Biochemist: The target is a PDZ domain-containing protein from Caenorhabditis: MSAEVCRTDEDKTLAEDDQNDSNSGNMDQRFERITVPIQMIKGKRFGLGIMLVHQRIIVCKVDDESLVSGILKVGDQITQINGDTVTDKEKCRKLLISNLHKKGKADVSLIRPKTNDAICTIMEEIQLNKKPSIMKEDLKK

The starting design is a 71-residue minibinder: SSAAEAAAMAAELEEAVRRGEQEEGYELEIERKMMQMYLNGHLEEMERVMKKFPEFQKLKEEFLEMMREDQ

How does it sit on the target?

Structural biologist: The prediction cannot place this helical binder with any certainty. All structures and outcomes here come from computation, and none from experiment.

Biochemist: Trial 1 is K52R, in the binder's third helix. What happens?

Structural biologist: The prediction is essentially unchanged, so the starting design stays. Arginine keeps lysine's positive charge, and neither version finds a reliable position.

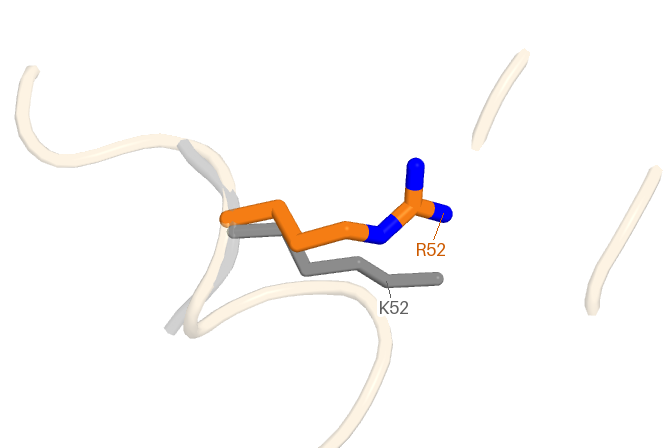
K52R, with the old side chain gray and the new one orange; target residues, blue in close-ups, are too distant to appear here. Throughout, dashed lines are the polar contacts of just the one model drawn; a bond that most other predictions lack is treated as absent in the text.

Biochemist: Trial 2 pairs L39F in helix 2 with E62K in helix 4.

Structural biologist: That gives a predicted loss, and both are dropped. One adds an aromatic ring and the other reverses a charge, but there are no dependable contacts to explain the result.

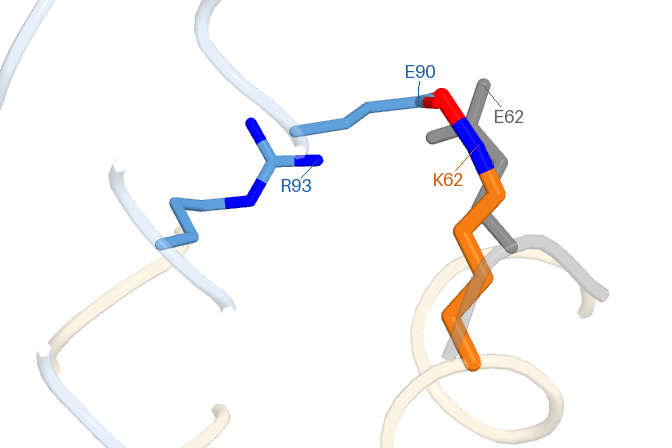
E62K with the target's Glu90 and Arg93.

Biochemist: What about E21D, in helix 1, for trial 3?

Structural biologist: It comes out about level and is not kept. The acidic side chain shortens by one carbon, and the placement remains uncertain.

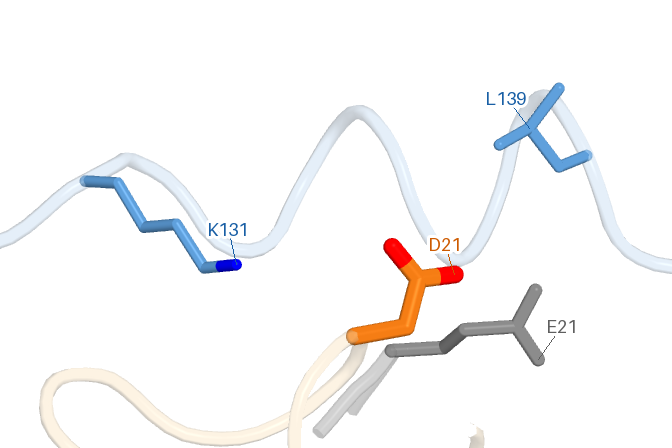
E21D with the target's Lys131 and Leu139.

Biochemist: Trial 4 combines Y26E in helix 2 with E62M.

Structural biologist: A predicted loss leaves the starting design in place. A ring becomes an acid and an acid becomes nonpolar, but with the binder still unplaced, the cause is unclear.

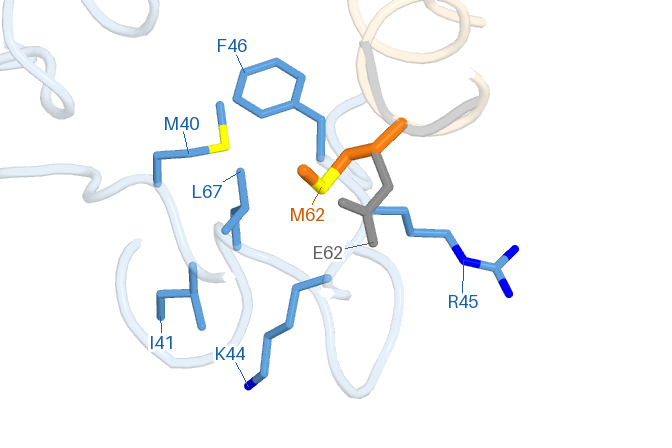
E62M, with the old binder laid onto the new pose, near target residues including Met40, Phe46 and Leu67.

Biochemist: And trial 5, R32M and L39A, both in helix 2?

Structural biologist: They bring a large predicted gain, making this the best design so far. The binder now has a defined position, with its Met32 against the target's Met40 and Phe46 and its Ala39 grazing the target's His101. A nonpolar methionine plausibly suits that greasy patch better than a charged arginine, though the credit cannot be divided between the swaps.

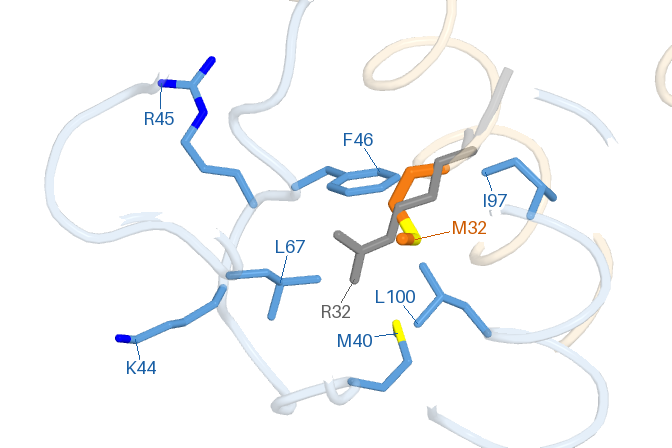
R32M among target residues including Met40, Phe46 and Leu100.

Biochemist: Trial 6 adds L59T and E62Q in helix 4.

Structural biologist: The result is a predicted loss, so neither stays. The binder's Leu59 brushes the target's Arg93, and its Glu62 forms a salt bridge with that arginine. Threonine makes no lasting contact, while glutamine hydrogen-bonds to the target's Glu90 instead. Giving up the charge pair may matter, even though new salt bridges form with the target's Lys94 and Lys102.

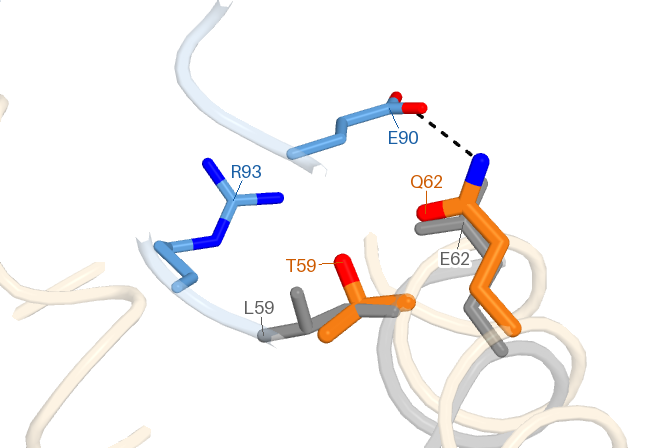
E62Q and L59T with the target's Glu90 and Arg93.

Biochemist: How do F63L and D70N, in the same helix, fare in trial 7?

Structural biologist: They yield a predicted gain, and both carry forward. The binder's Leu63 just reaches the target's Ile97, where phenylalanine has no consistent partner. Its Asn70 still lies against the target's Lys102 but lacks aspartate's hydrogen bond to Ser98. Elsewhere, the binder's Met32 and Glu55 pick up the target's Leu100 and Met135 respectively, so the benefit may be indirect.

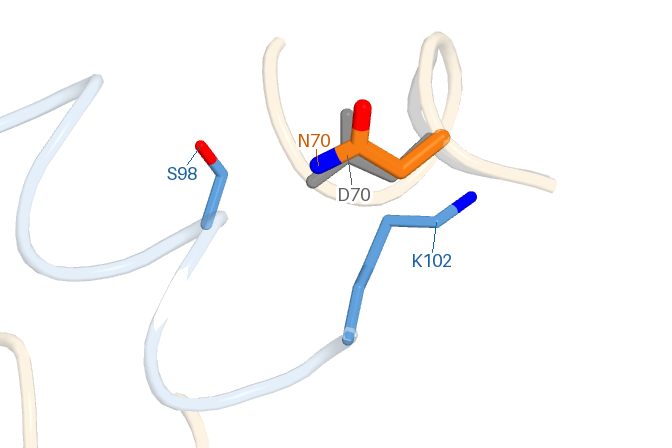
D70N with the target's Ser98 and Lys102.

Biochemist: Trial 8 puts L28H and M35E into helix 2.

Structural biologist: The predicted loss is large, and the pair is discarded. The binder's Leu28 nestles among the target's Phe46, Leu48, Ile50, Arg93, Leu96 and Ile97, while its Met35 rests on the target's Ile97 and His101. After the swaps, the binder can no longer be placed reliably. Burying polar groups costs them their contact with water, which this mostly hydrophobic surface probably cannot repay.

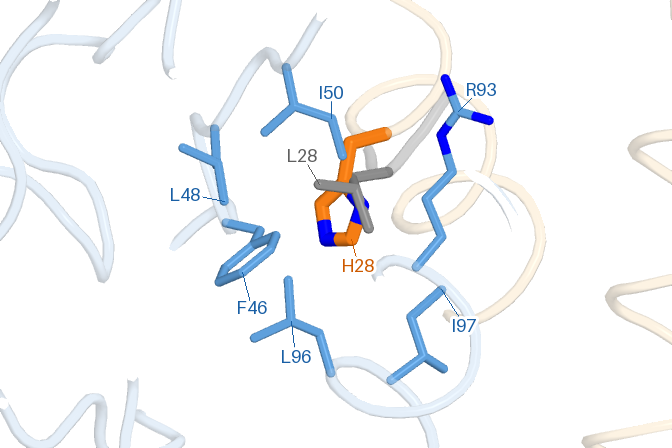
L28H among target residues including Phe46, Leu48, Ile50 and Leu96.

Biochemist: Trial 9 has E23R, in the loop before helix 2, and E29K, within that helix.

Structural biologist: Both are rejected after a large predicted loss. The binder's Glu29 hydrogen-bonds to the backbone of the target's Phe46 and Gly47. Lysine forfeits those bonds, although it forms a salt bridge with the target's Asp63. Binder position 23 goes from skimming the target's Ser133 to holding a positive charge near its Lys130, and the binder's Met35 leaves the target's Ile97. Any of these could contribute.

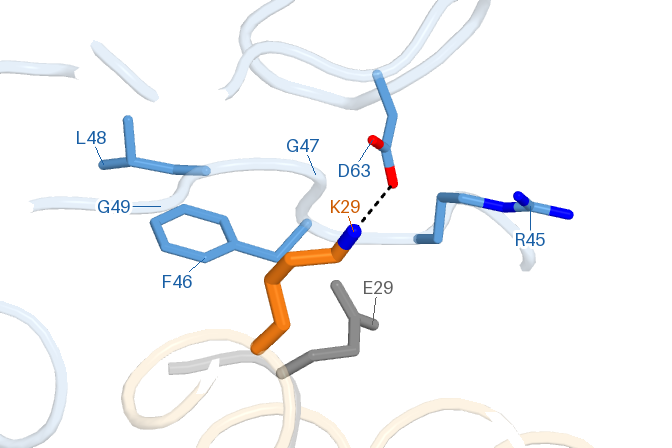
E29K with target residues including Phe46, Gly47 and Asp63.

Biochemist: What does M67Q, in helix 4, do in trial 10?

Structural biologist: It causes a large predicted loss on its own, so methionine stays. The binder's Met67 leans against the target's His101, whereas glutamine finds no stable partner. The binder's Glu55 also parts from the target's Met135. Methionine and glutamine are similar in size, which suggests that nonpolar character counts here.

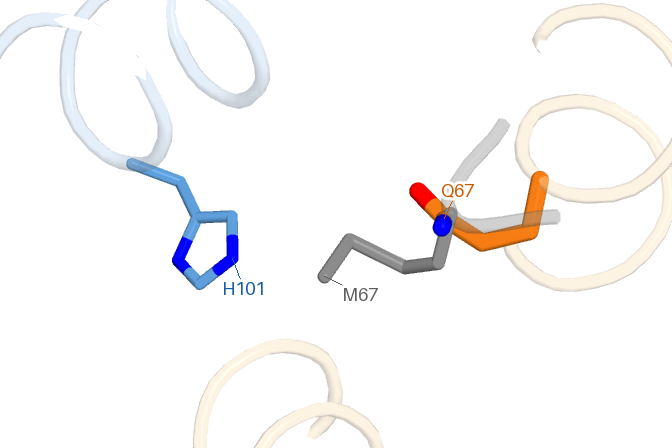
M67Q with the target's His101.

Biochemist: Trial 11 is L28V with E31L, in helix 2.

Structural biologist: This is a predicted loss, and neither is kept. Valine still touches the target's Phe46 and Ile50 but misses Leu48, Arg93, Leu96 and Ile97. The binder's Leu31 stays against the target's Arg93 and Ile97, without glutamate's salt bridge to the arginine. An underfilled pocket and a missing charge pair are both plausible costs, despite new polar contacts elsewhere.

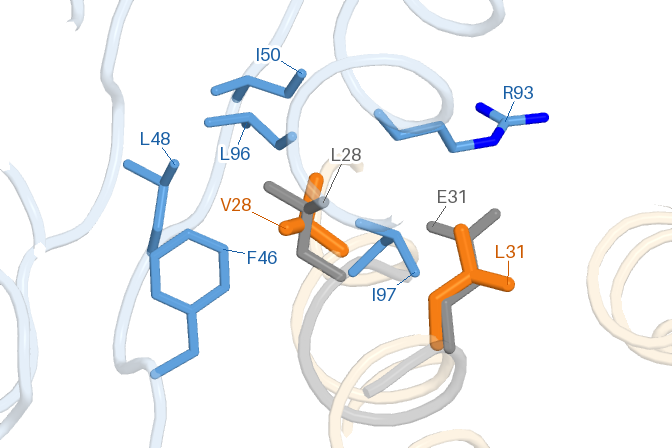
L28V and E31L with target residues including Phe46, Ile50 and Arg93.

Biochemist: And M66Y, in helix 4, for trial 12?

Structural biologist: A predicted loss rules it out. The binder's Met66 lies along the target's Lys94, Ile97 and Ser98. Tyrosine lets go of that lysine and hydrogen-bonds to the target's His101. A rigid ring may follow this helical surface less well than an aliphatic chain.

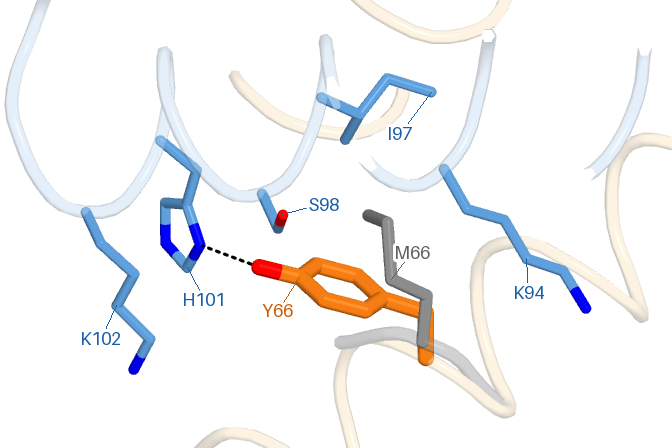
M66Y with target residues including Lys94, Ile97 and His101.

Biochemist: Trial 13 combines M32L and E62R.

Structural biologist: Together they produce a large predicted loss and are set aside. Leucine retains the target's Phe46, Ile97 and Leu100 but loses Met40. The binder's Glu62 sits near the target's like-charged Glu90 in the best design so far; arginine makes that a salt bridge but approaches the target's positive Arg93. Shorter reach, new repulsion or both could be responsible.

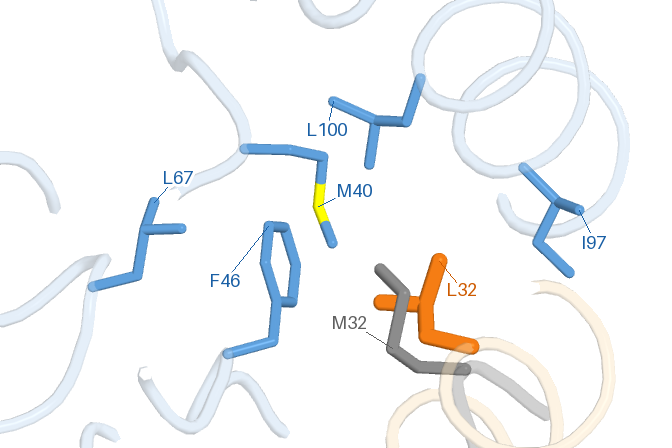
M32L among target residues including Met40, Phe46 and Leu100.

Biochemist: What comes of trial 14, E24G in the loop and N70Q in helix 4?

Structural biologist: A predicted loss, so the best design so far stands. Glycine gives up a salt bridge with the target's Lys89, and its backbone bonds to the target's Lys61. Glutamine trades the target's Lys102 for Ser98. The binder also shifts as a whole, which makes the cause hard to isolate.

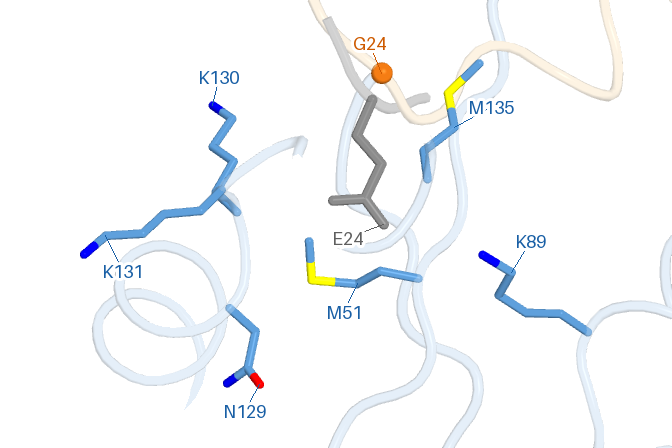
E24G with target residues including Lys89 and Lys131.

Biochemist: Trial 15 is M32Y alone.

Structural biologist: It delivers a predicted gain and becomes the best design so far. Tyrosine keeps methionine's contacts with the target's Met40, Phe46, Ile97 and Leu100, and extends to Leu67. The gain belongs to this swap, probably because the ring fills the hydrophobic patch more completely.

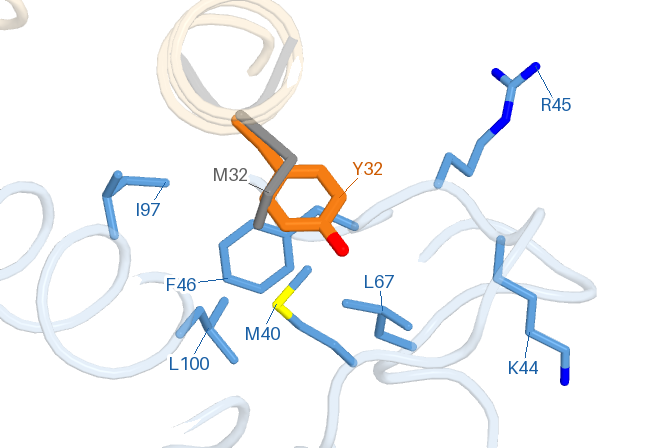
M32Y among target residues including Met40, Phe46 and Leu67.

Biochemist: Trial 16 pairs Y32V with F56Y, in the loop before helix 4.

Structural biologist: There is a large predicted loss, and both are dropped. Valine holds only the target's Met40 and Phe46, leaving Leu67, Ile97 and Leu100. The binder's Tyr56 lightly meets the target's Ser133, where phenylalanine has no regular contact. The smaller side chain at position 32 seems the likelier cause, though it is not tested alone.

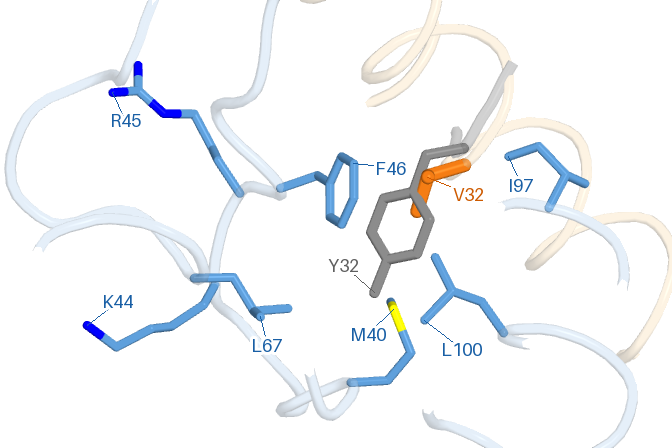
Y32V with target residues including Met40, Phe46, Leu67 and Leu100.

Biochemist: In trial 17, F56Y comes with K33E, in helix 2.

Structural biologist: That pair shows a predicted loss and is not retained. The binder's Lys33 has a faint contact with the target's Arg45 that glutamate lacks, and neither ring at binder position 56 engages the target consistently. The contacts do little to explain this result.

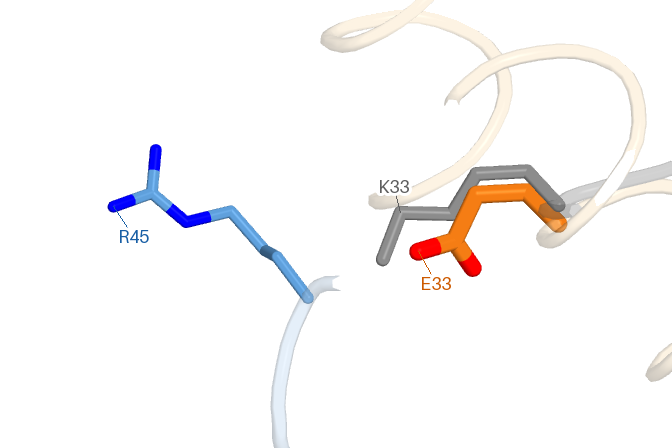
K33E with the target's Arg45.

Biochemist: How about E29F and N70D in trial 18?

Structural biologist: The predicted outcome is about even, so neither is adopted. Phenylalanine surrenders glutamate's hydrogen bonds to the target's backbone but lies against its Gly47, Leu48 and Asp63. Aspartate keeps asparagine's current contacts with the target's Ser98 and Lys102 and adds a salt bridge to the lysine. These changes may offset one another.

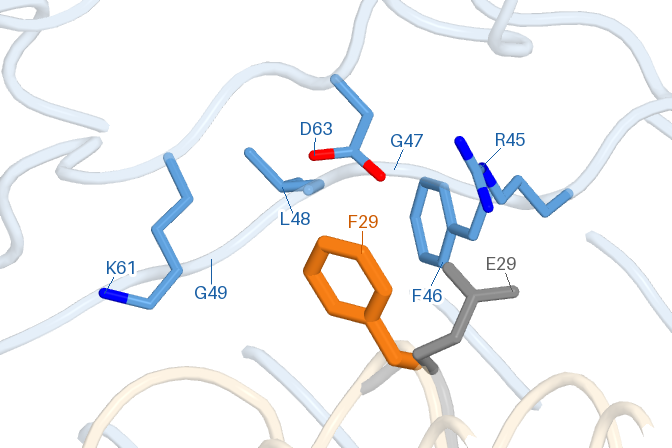
E29F with target residues including Gly47, Leu48 and Asp63.

Biochemist: And M66L in trial 19?

Structural biologist: No real change is predicted, and methionine remains. Leucine covers the same target residues, Lys94, Ile97 and Ser98, so either aliphatic chain seems to serve.

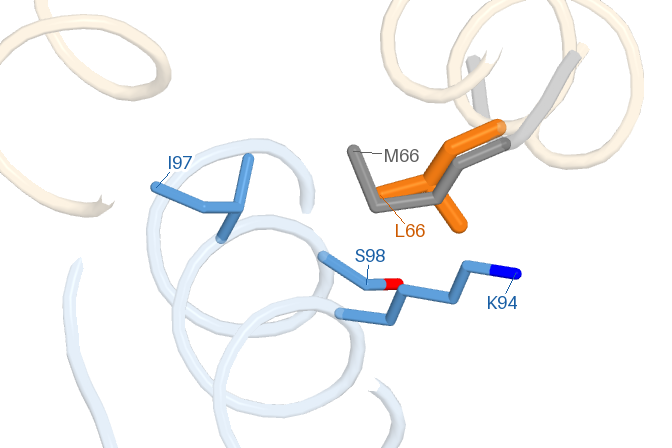
M66L with the target's Lys94, Ile97 and Ser98.

Biochemist: Which design is best overall?

Structural biologist: The one from trial 15, carrying R32Y, L39A, F63L and D70N. It shows a large predicted gain over the start and has a confidently modelled interface. Its sequence is: SSAAEAAAMAAELEEAVRRGEQEEGYELEIEYKMMQMYANGHLEEMERVMKKFPEFQKLKEELLEMMRENQ

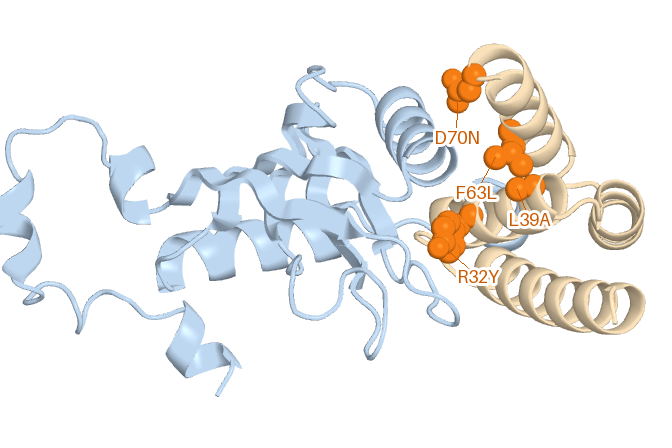
The final complex, with the target pale blue, the binder pale orange and side chains that differ from the start as orange spheres.

Biochemist: So what does this target want from a binder?

Structural biologist: The predictions favor a hydrophobic face on helix 2. The binder's Leu28 fills the pocket between the target's Leu48 and Ile50 on a strand and its Leu96 and Ile97 on a helix. The binder's bulky Tyr32 spans the target's Met40, Phe46, Leu67 and Leu100, and its Met35 covers the target's Ile97 and His101. Helix 4 supports these with methionine at 67 and methionine or leucine at 66.

Around that core, the favored design has acids: its Glu21, Glu24 and Glu31 pair with the target's Lys136, Lys89 and Arg93 respectively. Its Glu29 bonds to the target's backbone, although phenylalanine there is tolerated alongside N70D.

The predictions argue most directly against glutamine at binder position 67 and tyrosine at 66. Less certainly, because the swaps come in pairs, they disfavor polar residues at 28 and 35, smaller side chains at 28 or 32, positive charges at 23 and 29, and replacing the binder's Glu62.